Substitutions in a nanobody against a LexA family protein

The target is a LexA family protein from Xanthomonadaceae, possibly a single domain of it: MATFFAQADTGTSMVGFGIRPGDTLIVDRSRTPRSGDIVMVNWEGGFTVKKLVQRRGRFELHSSAEDIPPIIVPPDIELDVWGVVTWSFTRHA

The starting nanobody, numbered sequentially rather than by an antibody scheme, is: EVQLVESGGGLVQPGGSLRLSCTTSTSVSRILANGWYRQAPGKQRELVASIAADGSTEYADSMKGRFTISRDNARNTVFLEMNNLTTEDTAVYYCNAFIFTPSGRIRQYWGQGTQVTVSS

Folding the sequences together gives this model.
């Protein structure tokens, strides 16, 4: 059980899911991810924040940007989900 | 070790029905998704149906209306009800599950398969 703070480094790619550039994220590392969750994943050697989506019998990693295609996770790949994003906070001052 | 065990396959006449079962040896709380696939001789394995942890379902277009996926969480069992079967449905049917491991990975597991044969 562990709750962590992280800084969103997503630019505008996750704004449609409610995460703005520079937001503070609260990440729960004890929570089982579900389709529809915003997750912090280790993908291709780097951490990224995406929406986890189940489609056509596999998982996809989505941003909210229309010009960024979803990542289709090969079913043989063990997807490394570091944690589930439970809150985001936008700093205004 | 996670195990998936299929049952319910067999020989059935065209127009008949079968219900496949798949029991998983791990806690339902760790299961993200279940699915049924099939592989006919000489063909690639294809998705038949999937069900997410929240109960939402997807079906391959050719299966809509004839096949139903469901899950009994109390028994860790996923079902495939197959109705109005034709010889084109003859295949080995496999269940799978995506499971969140203790090491923080989403990993796919497969059952051994169960043969369904539709023949008059």
């Amino acid at each position: 059980m562990a709750t962590f703070f992280a800084q969103a480094d997503t630019g505008t790619s996750m704004v449609g899911f409610g995460i703005r550039p520079g937001d503070t994220l609260i990440v729960d590392r004890s929570r089982t991810p579900r389709s529809g969750d915003i997750v912090m994943v280790n993908w291709e050697g780097g951490f990224t924040v995406k929406k986890l989506v189940q489609r056509r019998g596999r998982f996809e990693l989505h941003s909210s940007a229309e010009d960024i295609p979803p990542i289709i996770v090969p079913p043989d790949i063990e997807l490394d989900v570091w944690g589930v994003v439970t809150w985001s906070f936008t700093r205004h001052a | 070790e996670v195990q998936l065990v299929e049952s319910g396959g067999g020989l059935v006449q065209p127009g008949g029905s079968l219900r496949l079962s798949c029991t998983t040896s791990t806690s339902v709380s760790r299961i993200l998704a279940n699915g049924w696939y099939r592989q006919a001789p000489g063909k690639q394995r294809e998705l038949v149906a999937s069900i997410a942890a929240d109960g939402s379902t997807e079906y391959a277009d050719s299966m809509k209306g004839r096949f139903t996926i469901s899950r009994d969480n109390a028994r860790n069992t996923v079902f495939l009800e197959m109705n109005n079967l034709t010889t084109e449905d003859t295949a080995v049917y496999y269940c799978n599950a995506f499971i969140f491991t203790p090491s923080g990975r989403i990993r796919q597991y497969w059952g051994q398969g169960t043969q369904v044969t539709v023949s008059s």

All structures here are computed, and every verdict on binding is a prediction drawn from them rather than a measurement.

What's the likely effect of changing the nanobody's phenylalanine 98 to histidine and phenylalanine 100 to isoleucine? Likely a large loss in binding. In CDR3, Phe98 rests against the target's Arg58 and Phe59, and Phe100 against its Thr32 and Pro33. The replacements keep only Phe59 and Pro33, and the nanobody's framework loses its hold on target Gly57. Smaller side chains probably cover this surface less well. The starting design remains the parent, on which substitutions are made.

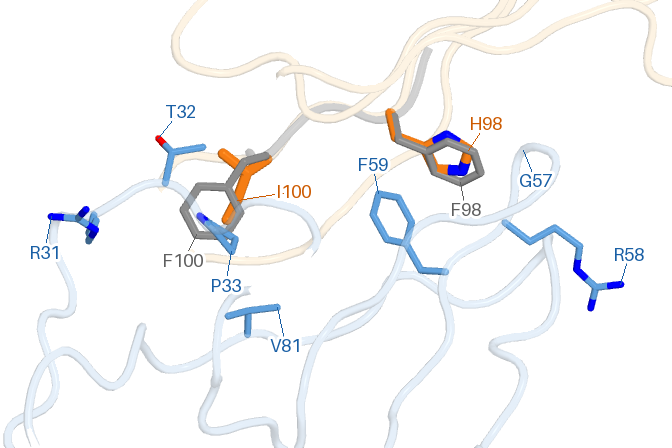
Phenylalanine 98 to histidine and phenylalanine 100 to isoleucine near target Thr32, Pro33, Arg58 and Phe59, with old side chains gray, new ones orange and target residues blue. These views use one predicted model apiece and draw its polar contacts as dashes; a bond that most other predictions lack is treated as absent in the text.

Does changing isoleucine 31 to tyrosine, arginine 105 to phenylalanine and arginine 107 to glutamate raise predicted binding? It doesn't; it lowers it sharply. Tyr31 in CDR1 keeps the backbone hydrogen bond to target Arg34. In CDR3, however, the salt bridges from Arg105 to target Asp80 and Arg107 to target Glu78 vanish, and Glu107 puts a negative charge beside Glu78. A poorer match to this acidic loop is a plausible cause.

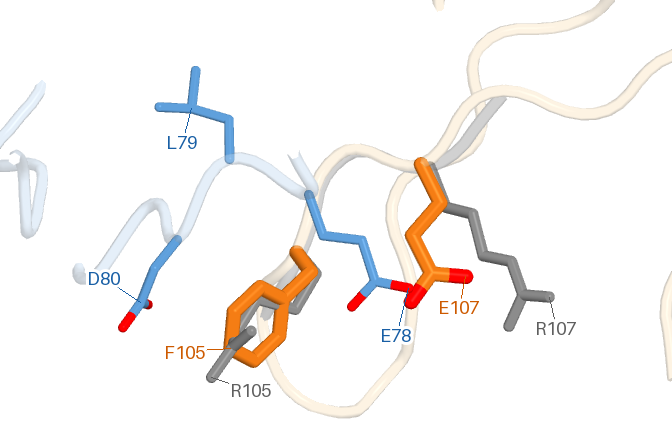
Arginine 105 to phenylalanine and arginine 107 to glutamate beside target Glu78, Leu79 and Asp80.

With isoleucine 31 to tryptophan and isoleucine 106 to leucine, is the design better, worse or the same as the parent? Far worse in predicted binding, with no reliable pose. In the parent, Ile106 of CDR3 nestles among the target's Leu52, Phe59, Leu79 and Val81, and bonds backbone to backbone with Leu79. Disturbing that hydrophobic cluster could be costly, but this design cannot separate the two substitutions.

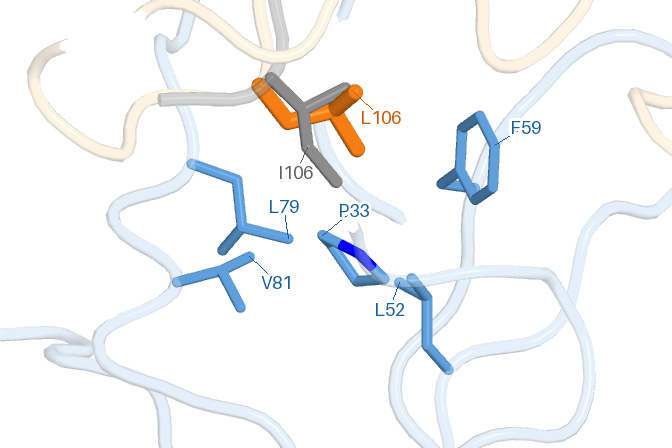
Isoleucine 106 to leucine among target Leu52, Phe59, Leu79 and Val81.

What's the likely effect of phenylalanine 98 to leucine with arginine 105 to glutamate? Likely a steep drop in binding, and the model cannot place the nanobody with confidence. The design gives up the ring that lay against target Phe59 and reverses the charge that paired with target Asp80. Either could be responsible.

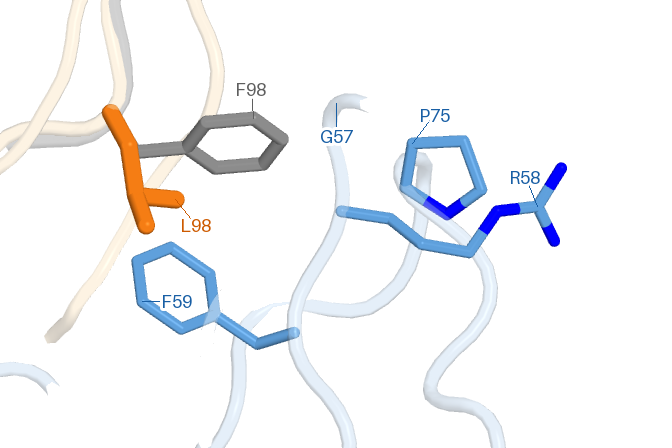
Phenylalanine 98 to leucine, laid onto the parent's pose, near target Arg58 and Phe59.

Does arginine 107 to leucine alone raise predicted binding? No, it lowers it greatly. Leucine still touches target Glu78 but cannot pair with its carboxylate. Although the nanobody's Arg105 picks up a salt bridge to Glu78, CDR1 loses its backbone bonds to target Arg34. Position 107 seems to need a polar partner for the acid.

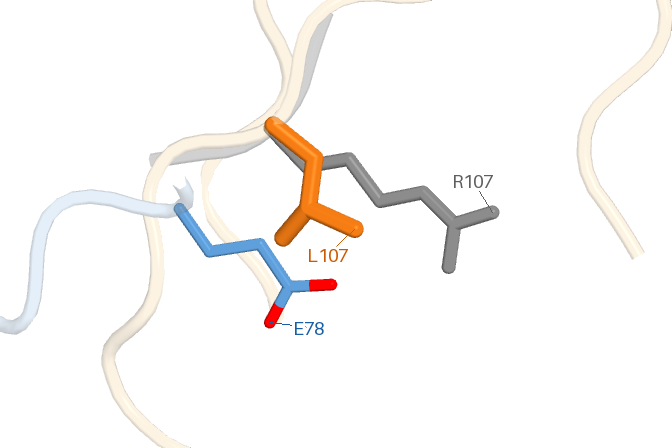
Arginine 107 to leucine beside target Glu78.

Is a design with leucine 32 to aspartate, phenylalanine 100 to leucine and isoleucine 106 to methionine better, worse or unchanged? Much worse, by prediction, and no dependable pose emerges. Leu32 of CDR1 lies against the target's Thr32, Pro33 and Phe59, a largely nonpolar spot that probably suits aspartate poorly. With two other hydrophobic contacts altered too, the blame cannot be assigned.

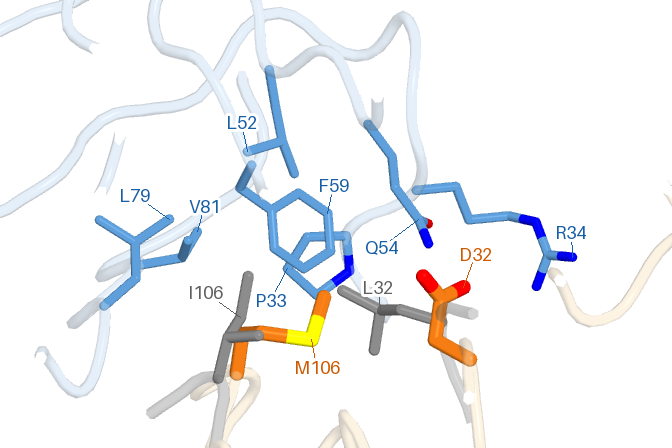
Leucine 32 to aspartate and isoleucine 106 to methionine near target Pro33, Leu52, Phe59 and Val81.

What's the likely effect of valine 28 to isoleucine, serine 29 to lysine and phenylalanine 100 to leucine? Likely a loss in binding. In CDR1, position 28 still only grazes target Arg34, while Lys29 keeps the backbone bond to Arg34 and adds one to target Thr32. Leu100 retains the ring's partners, but the nanobody's Ile106 slips away from target Leu52, which may indicate a looser CDR3 fit.

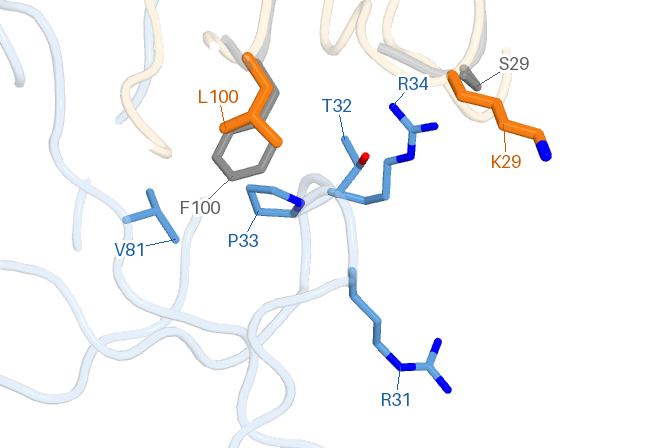
Serine 29 to lysine and phenylalanine 100 to leucine near target Thr32, Pro33 and Arg34.

Does isoleucine 106 to leucine, by itself, raise predicted binding? It doesn't; binding falls heavily and the pose becomes uncertain. This substitution is therefore enough to account for the earlier result with Trp31. Leucine is the same size but branches one carbon farther out, so the target's hydrophobic cluster appears to select for shape. Isoleucine's branching may also favor the extended backbone that pairs with target Leu79.

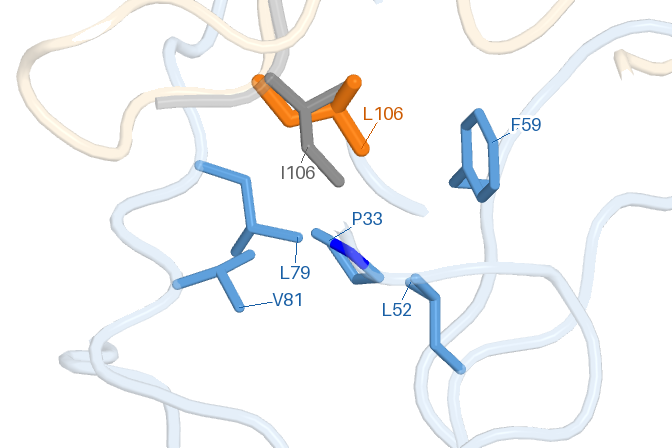
Isoleucine 106 to leucine near target Pro33, Leu52, Phe59, Leu79 and Val81.

With leucine 32 to arginine and serine 50 to threonine, is predicted binding better, worse or the same? Far worse, with no trustworthy placement. Ser50 in CDR2 only brushes the target's Gln54 and Gly57. The likelier culprit is the long, charged side chain at 32, replacing a leucine that sat against target Pro33 and Phe59.

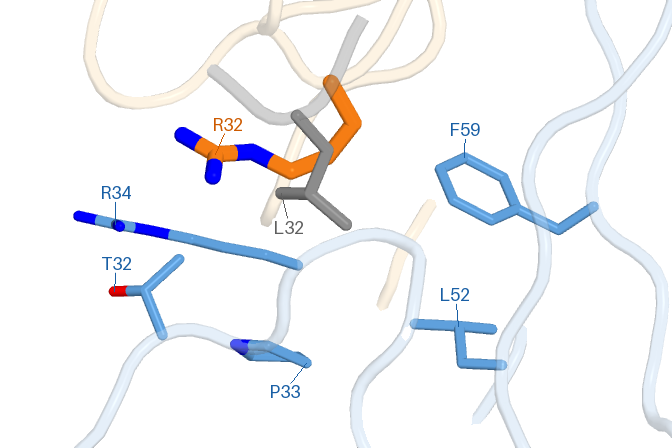
Leucine 32 to arginine near target Thr32, Pro33, Arg34 and Phe59.

What's the likely effect of serine 29 to arginine, phenylalanine 98 to leucine and arginine 105 to proline? Likely a major loss, again without a settled pose. Proline cannot form the salt bridge to target Asp80 and may distort the backbone next to the nanobody's Ile106. The ring at 98 goes too, so the cause is unresolved.

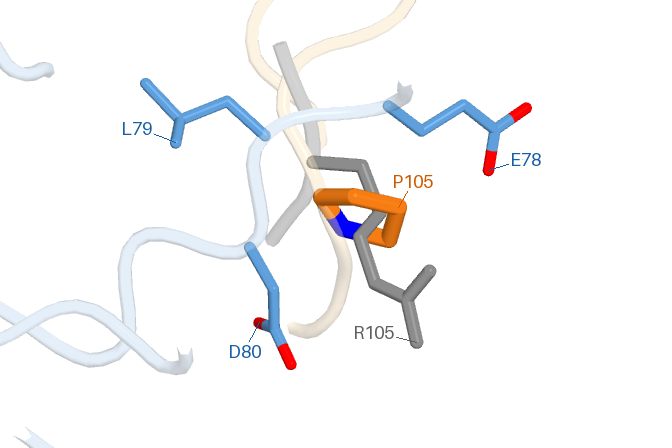
Arginine 105 to proline beside target Glu78, Leu79 and Asp80.

Does isoleucine 31 to leucine with alanine 53 to tryptophan raise predicted binding? It does, and this design becomes the parent. Leu31 preserves the backbone bond to target Arg34, and Trp53 in CDR2 lies against that same arginine, as alanine did. A broad aromatic ring suits an arginine's flat, charged end and may explain the gain, though neither substitution is tested alone.

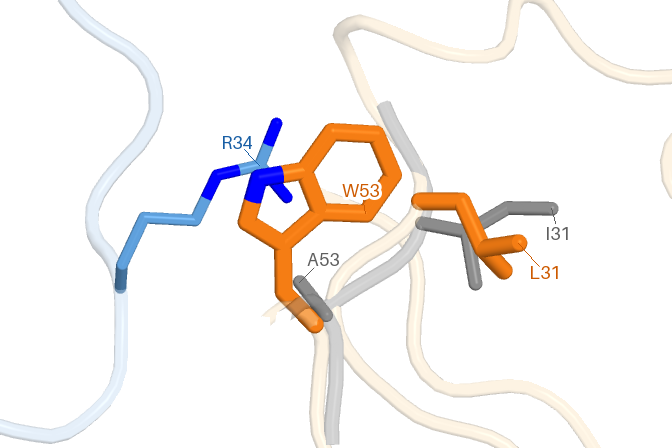
Isoleucine 31 to leucine and alanine 53 to tryptophan around target Arg34.

Is the serine 29 to tyrosine design better, worse or the same as this parent? About the same in predicted binding, so it is not kept. Ser29's backbone bonds to target Thr32 and Arg34 disappear, and tyrosine finds no lasting contact. The nanobody's neighboring Arg30 gains a hydrogen bond to Thr32, perhaps compensating.

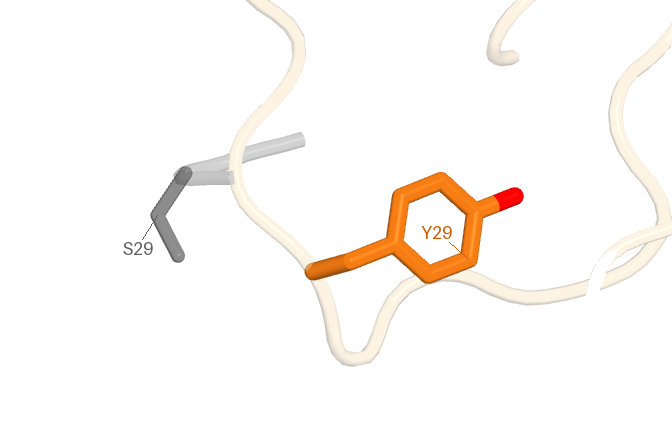
Serine 29 to tyrosine, with the parent laid onto the new pose and no target residue near enough to draw.

What's the likely effect of glutamine 108 to alanine? Likely a gain in binding, and Ala108 is carried forward. This CDR3 glutamine leans on target Pro75, which alanine hardly reaches. The nanobody's Ile106 gains contact with target Pro33, while its Ser29 loses the bond to target Arg34. Trimming the side chain may let CDR3 settle better, but the contacts give no firm explanation.

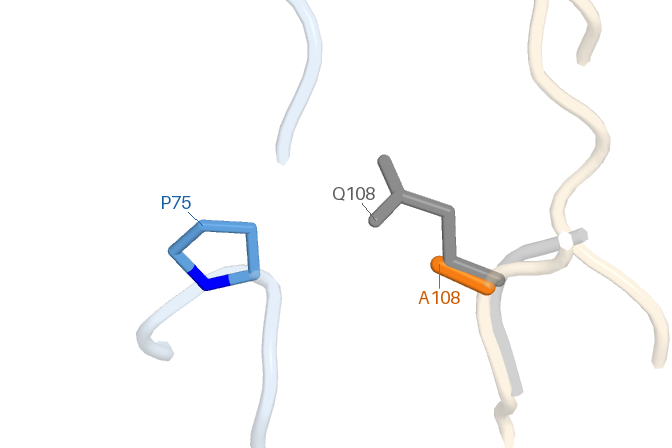
Glutamine 108 to alanine beside target Pro75.

Does arginine 30 to leucine with alanine 52 to histidine raise predicted binding? No, it lowers it by a wide margin. Position 30 only skims target Thr32 either way. His52 in CDR2 now presses on target Gln54, while the nanobody's Glu58 stops packing against target Arg56 and its Ile106 leaves target Pro33. Extra bulk at 52 may shift the nanobody.

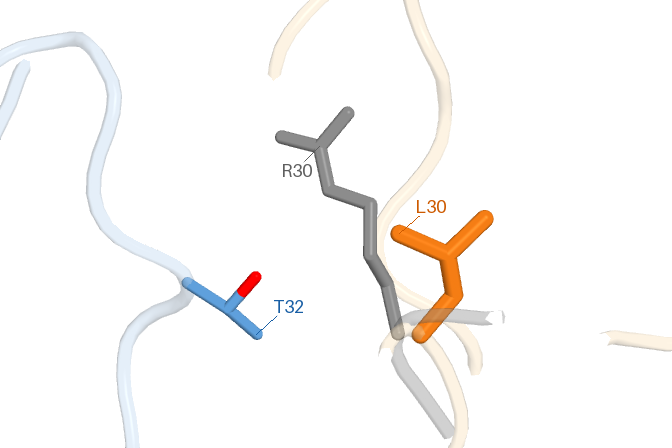
Arginine 30 to leucine beside target Thr32.

With leucine 31 to methionine, alanine 52 to isoleucine and arginine 107 to lysine, is the design better, worse or the same? Worse in predicted binding. Lys107 keeps the salt bridge to target Glu78, but the nanobody's Arg105 loses its own bridge to that acid, and Met31 drops the backbone bond to target Arg34. Ile52 pushes against target Gln54, again hinting at crowding.

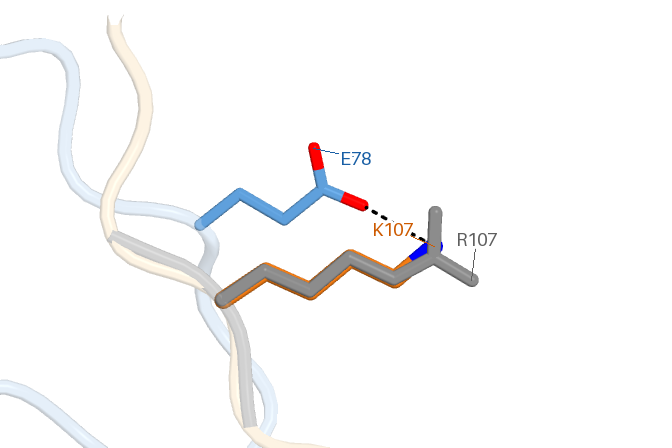
Arginine 107 to lysine beside target Glu78.

What's the likely effect of serine 29 to proline, phenylalanine 100 to tyrosine and glycine 104 to arginine? Likely a gain, making this the new parent. Position 29 has no stable contact before or after. Tyr100 keeps the packing on target Thr32 and Pro33, and adds contact with target Val81 and a hydrogen bond to its backbone. Arg104 in CDR3 retains glycine's backbone pairing with Val81 and bonds to the backbone of target Arg29, despite their like charges. The added bonds plausibly help, though credit cannot be divided.

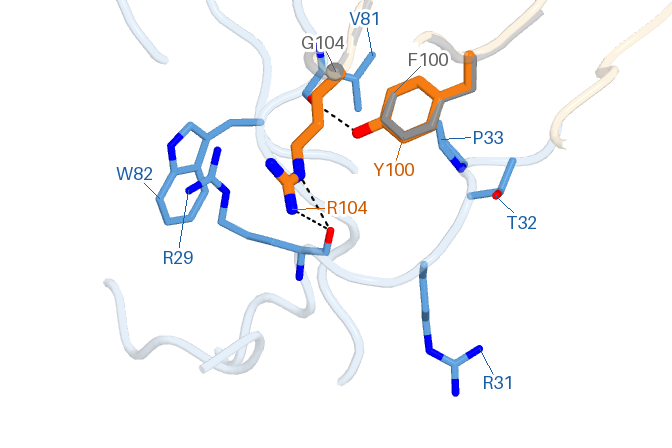
Phenylalanine 100 to tyrosine and glycine 104 to arginine near target Arg29, Thr32, Pro33 and Val81.

Does leucine 32 to lysine raise predicted binding? It doesn't; it cuts it severely. The parent's Leu32 sits against target Arg34 and Phe59, whereas lysine leaves both and merely grazes target Gln54. The nanobody's Leu31 also loses its bond to Arg34. Together with the aspartate and arginine designs, this suggests that the site resists charge of either sign.

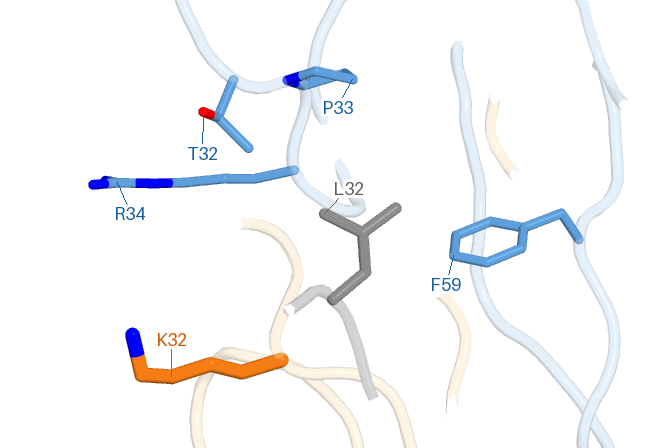
Leucine 32 to lysine near target Arg34 and Phe59.

Is the arginine 107 to histidine design better, worse or the same as the parent? Essentially the same in predicted binding, so arginine stays. Histidine replaces the salt bridge to target Glu78 with a hydrogen bond, and the nanobody's Arg105 regains a bridge to that acid. Since leucine fared so poorly here, a polar interaction seems to matter more than the charge itself.

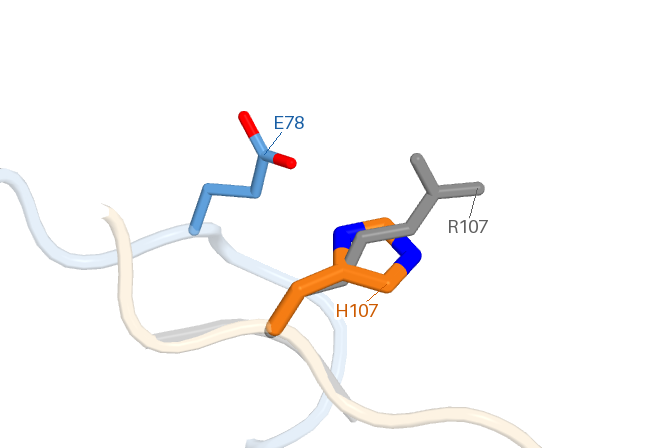
Arginine 107 to histidine beside target Glu78.

The best design overall carries Pro29, Leu31, Trp53, Tyr100, Arg104 and Ala108. It has a confidently modelled interface and is predicted to bind far better than the start: EVQLVESGGGLVQPGGSLRLSCTTSTSVPRLLANGWYRQAPGKQRELVASIAWDGSTEYADSMKGRFTISRDNARNTVFLEMNNLTTEDTAVYYCNAFIYTPSRRIRAYWGQGTQVTVSS

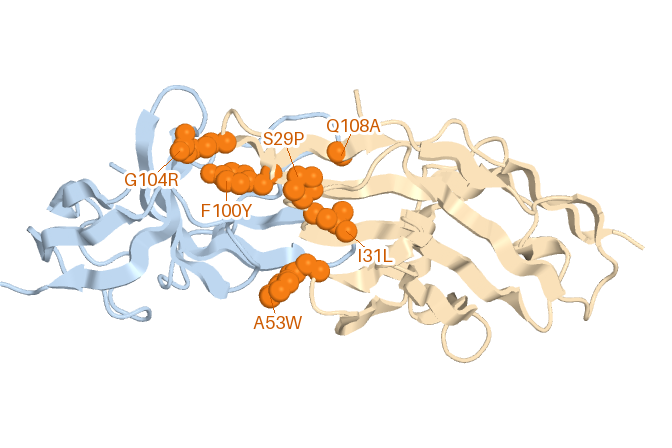
The final complex, with the target pale blue, the nanobody pale orange and side chains that differ from the start as orange spheres.

What does this target want from a binder? The predictions favor a hydrophobic center around its Phe59, supplied by the nanobody's Leu32, Phe98 and especially Ile106, with CDR3 backbone bonds to target Leu79 and Val81. They favor Arg105 facing target Asp80, and arginine or histidine at 107 facing target Glu78. Tyr100 with Arg104, and Trp53 with Leu31, are favored as parts of combinations, and Ala108 on its own. Framework Tyr37 and Leu47, with Glu58 of CDR2, hold the target's Arg56 and Gly57 but go untested.

The predictions argue against charge at binder position 32, leucine at 106 and a nonpolar side chain at 107. Less certainly, since they come only in combinations, they disfavor acids at 105 or 107, smaller side chains at 98 or 100, and bulk at 52.